# Side-chain swaps in a minibinder against acyl-CoA thioester hydrolase

The target is acyl-CoA thioester hydrolase, with the sequence: MQTRWDDNDQYGHINNVTYLSYIDTVITLWQIEQGMDLGGDAGMRFLVVESGCTYHAEARFPDTLHAGIRVGKLGNSSARFEVGLFRNDDETACVEGFFVHVAVDAETRPMRIPEPERSKIEAILAS

The starting minibinder has the sequence: MFDPYGGASAPRLRRIAERDPSVRLVEREVDDPDGNLLRISKLEREEDGRLRIVFFAVTLRRRRR

This is the structural model for those sequences.
């Protein structure tokens, strides 16, 4: 569970937990825009098995953050979503993060990422 | 083409769309109950009779309250 500390924001800086929450949101929005069934009614859902961030610089109010998403690795059942956060007009990411998702069936067993999800992920696969 | 991660932000997607007629920029706003402004920016390309999202970015601006 991520806790929001808006009242504790000392100088308008965004705290590290908020960055990870934002990165997760970007991945979820991408999935929604693809029409993916996040509830698992189609017999597949993604399970987060790993995540992390590298913090290069801090963003602060009133910075605008831009997030770009890619897939850094696509396996049989797994996808490594990678997100870069860019302040304002910066061309170098201030934060880089990732989430590894594993496709699982109704019994929470890993399964092959099916079509059309696989092709949609391939469309943003790096390199 | 661009590594979507290394430089793929909404401003860069707009510049890509200006130079590449094979993609279309689509943007929409997303409600955030916490009061932040979220905007989805995506580039779509038609492939085999269907639209595919080939670049995707989200812009977040924290609102002053």

All structures and binding outcomes described here are computed rather than measured.

## Trial 1: p.Ala57Phe

Ala57, on the binder's third strand, only grazes target Ala67. It is p.Ala57Phe that is under test, and the result is a looser predicted binder than the starting design, which remains the current lead. The new ring lies against target His66, Ala67 and Gly68. Although binder Phe2 and Tyr5 gain contacts, Tyr5 loses others and Pro11 leaves target His66, suggesting that the bulk displaces neighbouring parts of the binder.

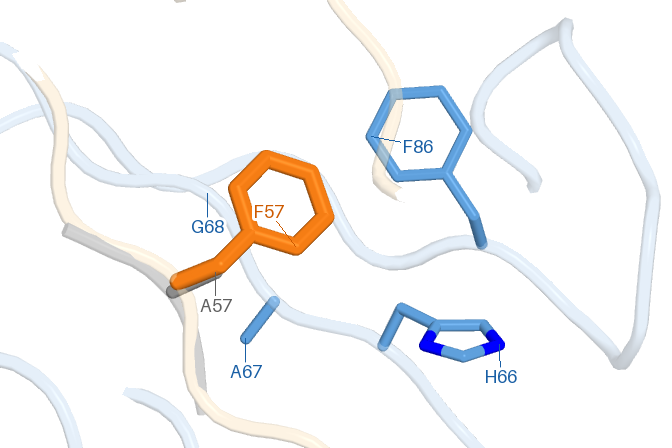
The p.Ala57Phe swap, with the old side chain in gray, the new in orange, and target His66, Ala67, Gly68 and Phe86 in blue. In every panel, a dashed line is a polar contact in that particular model; the discussion ignores those that don't recur across predictions.

## Trial 2: p.Phe56Leu

Binder Phe56, on the same strand, nestles against target Leu29, Trp30, Glu33 and Ile69, and shares a backbone hydrogen bond with Ile69. Put simply, p.Phe56Leu is predicted to make the binder stick far less tightly. No reliable bound structure emerges. Leucine is hydrophobic too, but probably cannot cover the surface that the flat ring does.

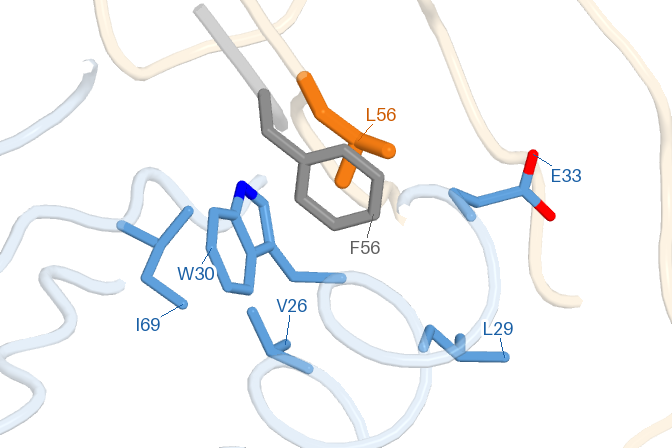
The p.Phe56Leu swap beside target Leu29, Trp30, Glu33 and Ile69.

## Trial 3: p.Ile53Ser

Ile53, earlier in the binder's third strand, rests on Glu33 and Gln34 of a target helix. For p.Ile53Ser, predicted binding deteriorates relative to the current lead. Serine merely brushes Gln34, and binder Tyr5 loses target Glu96. A small polar group seems unable to replace isoleucine's packing against the carbon-rich stems of these target side chains.

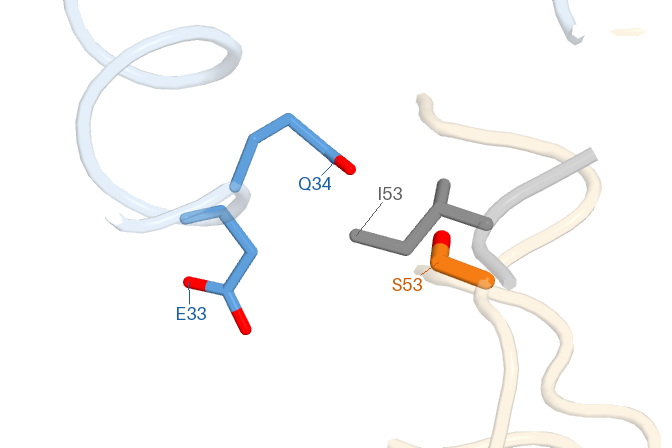
The p.Ile53Ser swap beside target Glu33 and Gln34.

## Trial 4: p.Phe56Thr

Threonine now replaces the binder ring that contacts target Leu29, Trp30, Glu33 and Ile69. Grafting p.Phe56Thr onto the current lead greatly loosens its modelled grip. The binder cannot be placed with confidence. Threonine generally suits strands, so the likelier problem is the loss of a broad nonpolar surface.

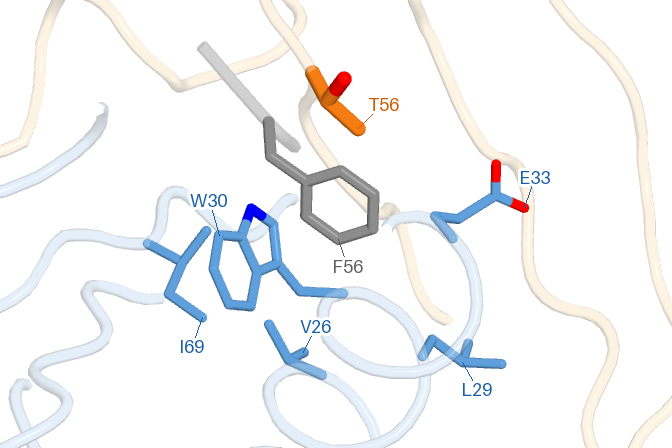
The p.Phe56Thr swap among target Leu29, Trp30, Glu33 and Ile69.

## Trial 5: p.Leu60Pro

Leu60, late in the binder's third strand, leans on target Tyr22 and pairs its backbone with target Leu65. With p.Leu60Pro, the binder is expected to hold the target far less firmly. The bound arrangement is uncertain. Proline lacks an amide hydrogen and constrains the backbone, so it plausibly disrupts the pairing of the two strands.

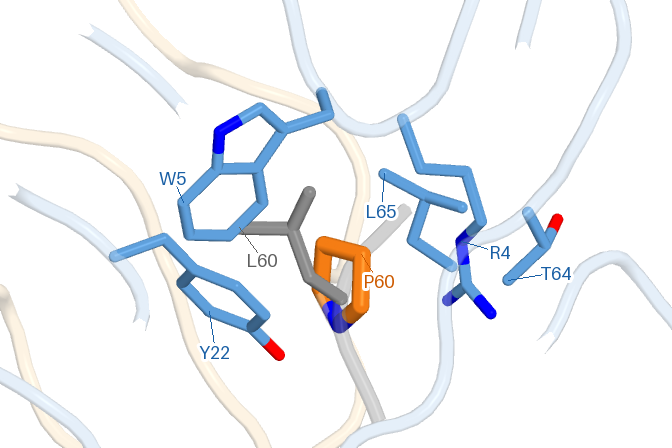
The p.Leu60Pro swap near target Tyr22, Thr64 and Leu65.

## Trial 6: p.Ala8Val

Ala8, in the loop before the binder's first helix, lightly touches target Ala67, Gly68 and Phe86. The swap evaluated is p.Ala8Val, and it yields a tighter predicted binder, which becomes the current lead. Valine itself only skims Ala67 and Gly68. Binder Ser9 gains target Phe86 and binder Arg62 gains target Asp63, while binder Tyr5 and Ile40 lose some packing. The branched side chain may reposition the loop, but these mixed changes offer no clear explanation.

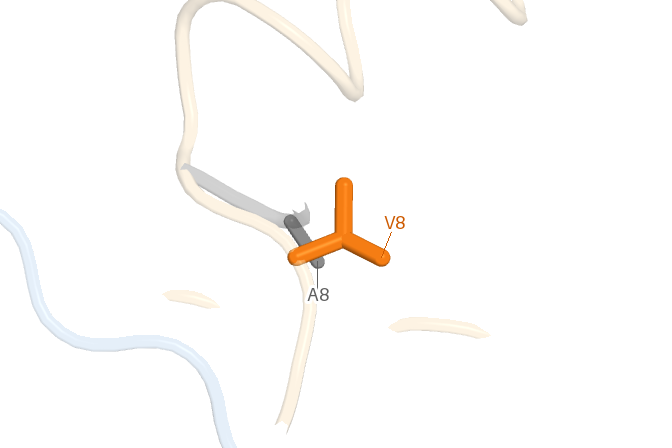
The p.Ala8Val swap, with no target residue near enough to be drawn.

## Trial 7: p.Arg28Val

Arg28, on the binder's first strand, forms a salt bridge with target Glu33. In short, p.Arg28Val is predicted to make the binder adhere far less tightly than the current lead. There is no dependable model of the complex. Valine has neither the charge nor the reach for that bridge, which may therefore be an important anchor.

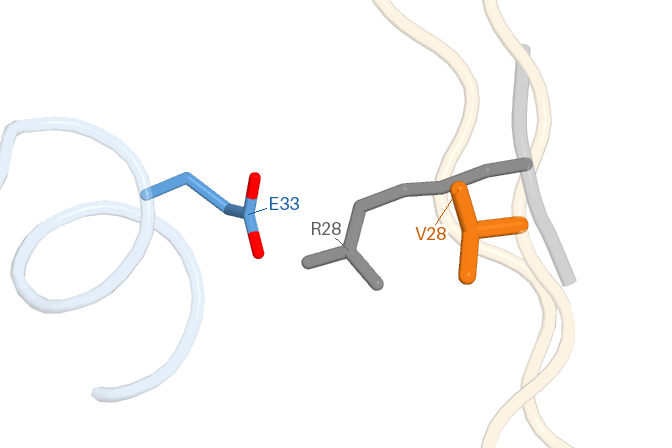
The p.Arg28Val swap beside target Glu33.

## Trial 8: p.Phe56Trp

A larger aromatic residue replaces binder Phe56, which sits against target Leu29, Trp30, Glu33 and Ile69. Under p.Phe56Trp, computed binding falls far below that of the current lead. No convincing placement is found. Together with the leucine and threonine results, this suggests a site that selects for phenylalanine's size and shape, beyond aromatic character alone.

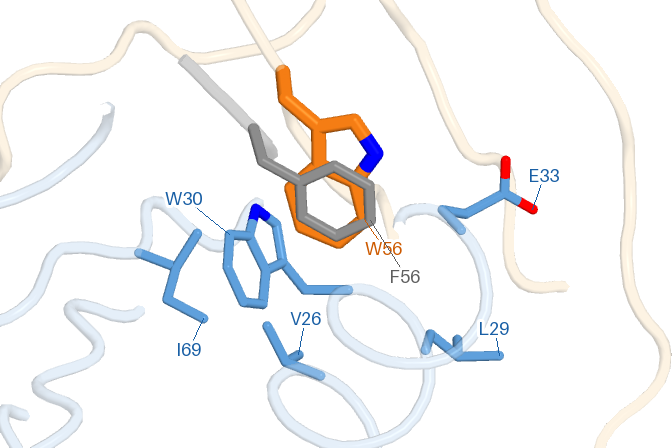
The p.Phe56Trp swap facing target Leu29, Trp30, Glu33 and Ile69.

## Trial 9: p.Ser9Met

Binder loop residue Ser9 lies against target His66 and Phe86. Introducing p.Ser9Met into the current lead loosens its predicted grip. Methionine keeps both partners, and binder Tyr5 and Ile40 regain packing. However, the salt bridge from binder Arg15 to target Glu91 disappears, as do the backbone bond from binder Phe56 to target Ile69 and the packing of binder Lys42 on target Glu33. The longer side chain may nudge the binder out of alignment.

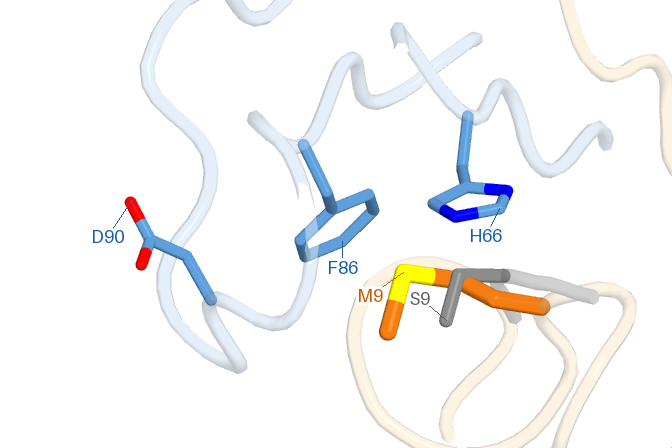
The p.Ser9Met swap near target His66, Phe86 and Asp90.

## Trial 10: p.Thr59Ile

Thr59, on the binder's third strand, both touches target His66 and hydrogen-bonds to it. With p.Thr59Ile, the binder is predicted to hold on far less firmly. Its new contacts cannot be assigned reliably. Isoleucine keeps threonine's branching but is larger and lacks the hydroxyl, so a lost hydrogen bond, crowding, or both could be responsible.

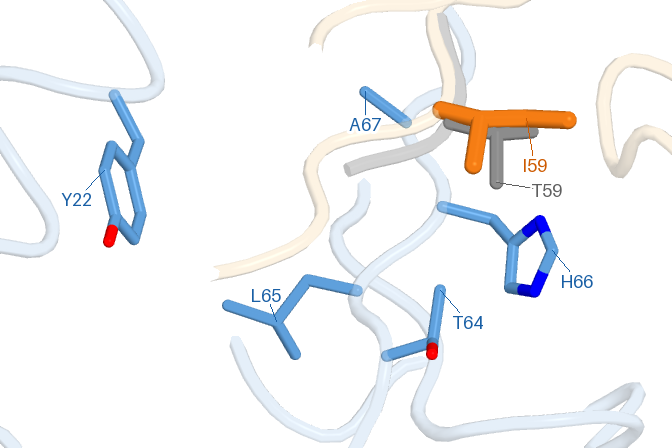
The p.Thr59Ile swap alongside target Thr64, Leu65, His66 and Ala67.

## Trial 11: p.Ile53Val

In the current lead, binder Ile53 rests against target Glu33. Here it is p.Ile53Val that is assessed, and the modelled binding is looser. Valine contacts target Gln34 instead, and binder Arg62 parts from target Asp63. Since serine also falls short, this position appears to need isoleucine's reach, with hydrophobicity alone being insufficient.

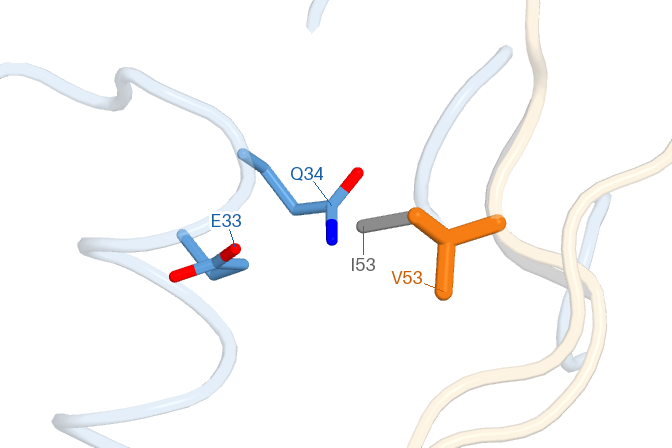
The p.Ile53Val swap next to target Glu33 and Gln34.

## Trial 12: p.Gly7Glu

Binder loop residue Gly7 makes glancing contact with target Gly68, Ile69, Arg70 and Phe86. Simply stated, p.Gly7Glu is expected to make the binder stick far less tightly. Glutamate only grazes target Phe86 and Glu91. Adding a side chain probably keeps the loop from lying close to the target strand, and acidic Glu91 may repel the new charge.

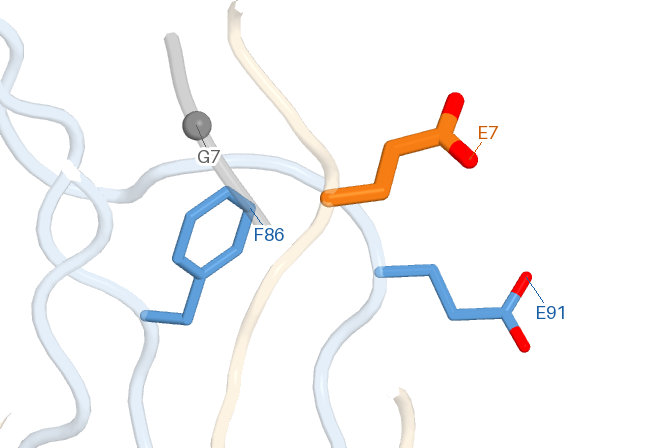
The p.Gly7Glu swap near target Phe86 and Glu91, with the old binder laid onto the new pose.

## Trial 13: p.Val58Phe

Val58, on the binder's third strand, fits against target Val26 and Leu29 while its backbone bonds to target Ala67. For p.Val58Phe, predicted binding deteriorates sharply against the current lead. No trustworthy complex results. The ring is probably too bulky for the space beside the target helix and may prise the paired strands apart.

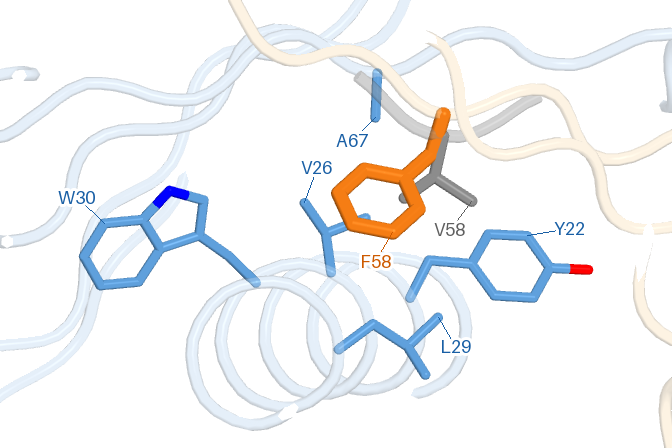
The p.Val58Phe swap among target Tyr22, Val26, Leu29, Trp30 and Ala67.

## Trial 14: p.Phe56Leu

Leucine again replaces binder Phe56 at its contact with target Leu29, Trp30, Glu33 and Ile69, now in a binder carrying Val8. Adding p.Phe56Leu to the current lead severely weakens its computed grip. Once more the binder has no well-defined position, suggesting that the altered loop cannot compensate for losing the ring.

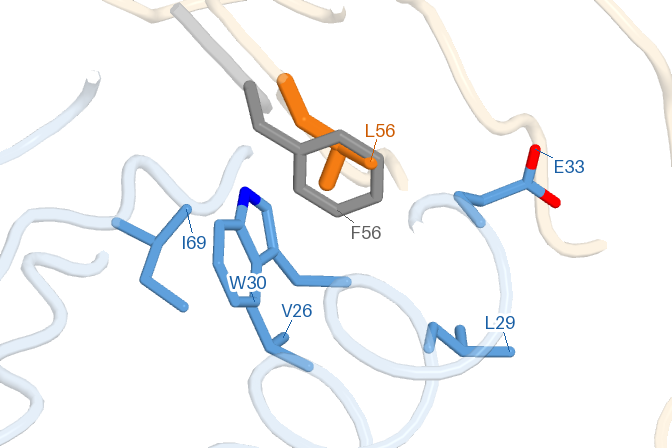
The p.Phe56Leu swap with target Val26, Leu29, Trp30, Glu33 and Ile69.

## Trial 15: p.Val58Arg

Arginine replaces binder Val58, the neighbour of target Val26 and Leu29 and backbone partner of target Ala67. With p.Val58Arg, the binder's predicted hold is far less firm. The modelled placement is unreliable. As with phenylalanine, excess size is a likely cause, here compounded by putting a charge against a nonpolar patch.

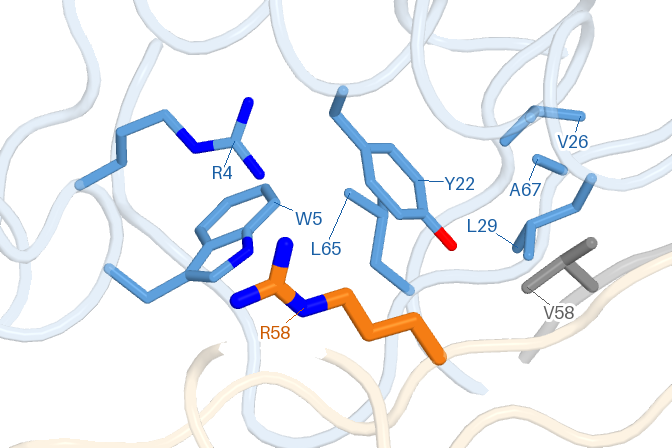
The p.Val58Arg variant laid onto the earlier design's pose, near target Tyr22, Val26, Leu29 and Ala67.

## Trial 16: p.Phe55Ala

Phe55, on the binder's third strand, scarcely reaches target Ile124. The swap under evaluation is p.Phe55Ala, and the result is a tighter predicted binder, which takes over as the current lead. Alanine likewise only brushes Ile124, so the contacts do not explain the gain. Possibly a bulky ring with little to pack against hinders the strand's fit.

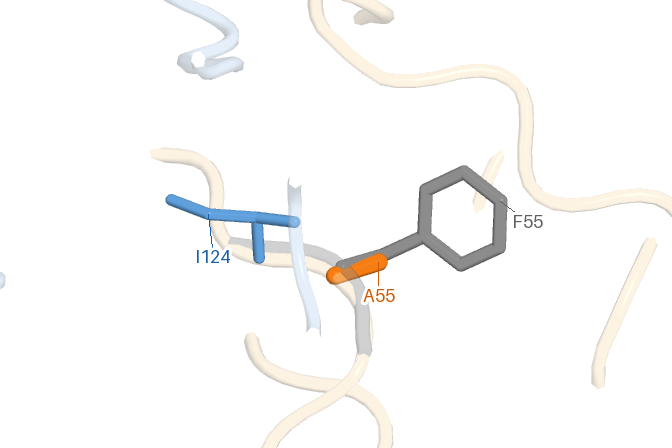
The p.Phe55Ala swap beside target Ile124.

## Trial 17: p.Arg61Leu

Arg61, towards the end of the binder's third strand, has only faint contact with target Asp63 and Thr64. Put simply, p.Arg61Leu is predicted to make the binder stick more tightly than the current lead, and it is kept. Leucine has no stable target partner, but the binder shifts. Its Val30 now meets target Leu29 and its Val58 meets target Tyr22, while its Arg62 gives up packing on target Phe61 and a backbone bond to target Asp63. The benefit seems indirect, perhaps arising from better hydrophobic packing along the target helix.

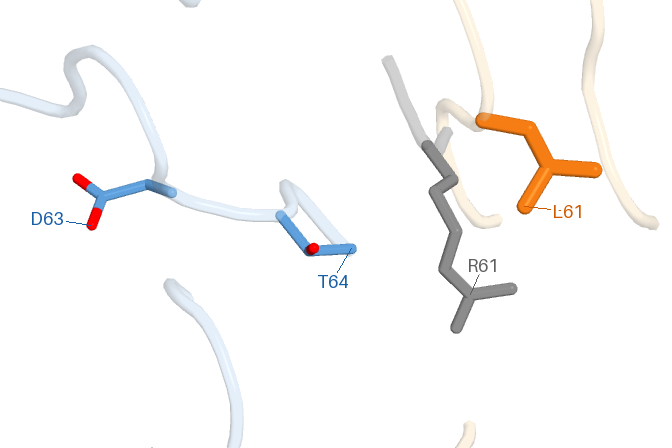
The p.Arg61Leu swap near target Asp63 and Thr64.

## The design with p.Ala8Val, p.Phe55Ala and p.Arg61Leu

The best design of the series carries these three swaps. It ranks far above the start in predicted binding, and its interface is modelled with confidence.

Its sequence is: MFDPYGGVSAPRLRRIAERDPSVRLVEREVDDPDGNLLRISKLEREEDGRLRIVAFAVTLLRRRR

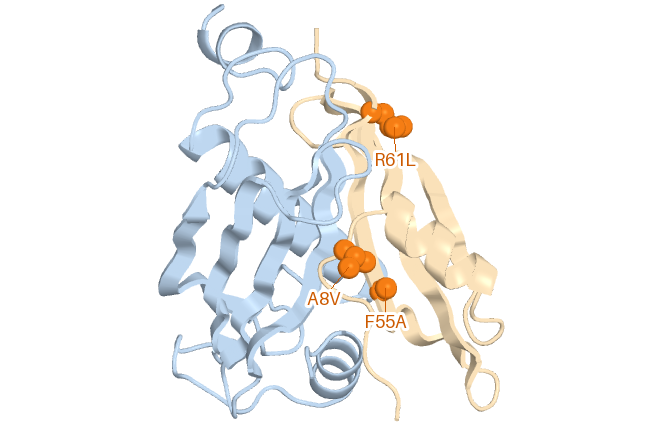
The whole final complex, with the target in pale blue, the binder in pale orange, and side chains that differ from the start as orange spheres.

## What this target wants from a binder

The predictions favor a binder strand that pairs its backbone with target Leu65, Ala67 and Ile69 while laying well-sized hydrophobic side chains against the neighbouring helix. On the binder, this means phenylalanine at 56, compact valine at 58, leucine at 60 and isoleucine at 53. Polar contacts complete the site: binder Thr59 offers a hydroxyl to target His66, and binder Arg28 a positive charge to target Glu33. Binder Lys42 and Arg15 also bridge to target Glu33 and Glu91, respectively, although neither is tested directly. In the binder's loop, the models prefer small residues at Ser9 and at Gly7, whose backbone bonds to target Ile69 in the final complex.

The predictions argue against resizing the binder's ring at 56, shortening 53, putting bulk at 57, 58 or 9, placing proline at 60 or glutamate at 7, and removing the polar groups at 28 and 59. They favor keeping this core intact and adjusting positions that hardly contact the target, with valine at 8, alanine at 55 and leucine at 61.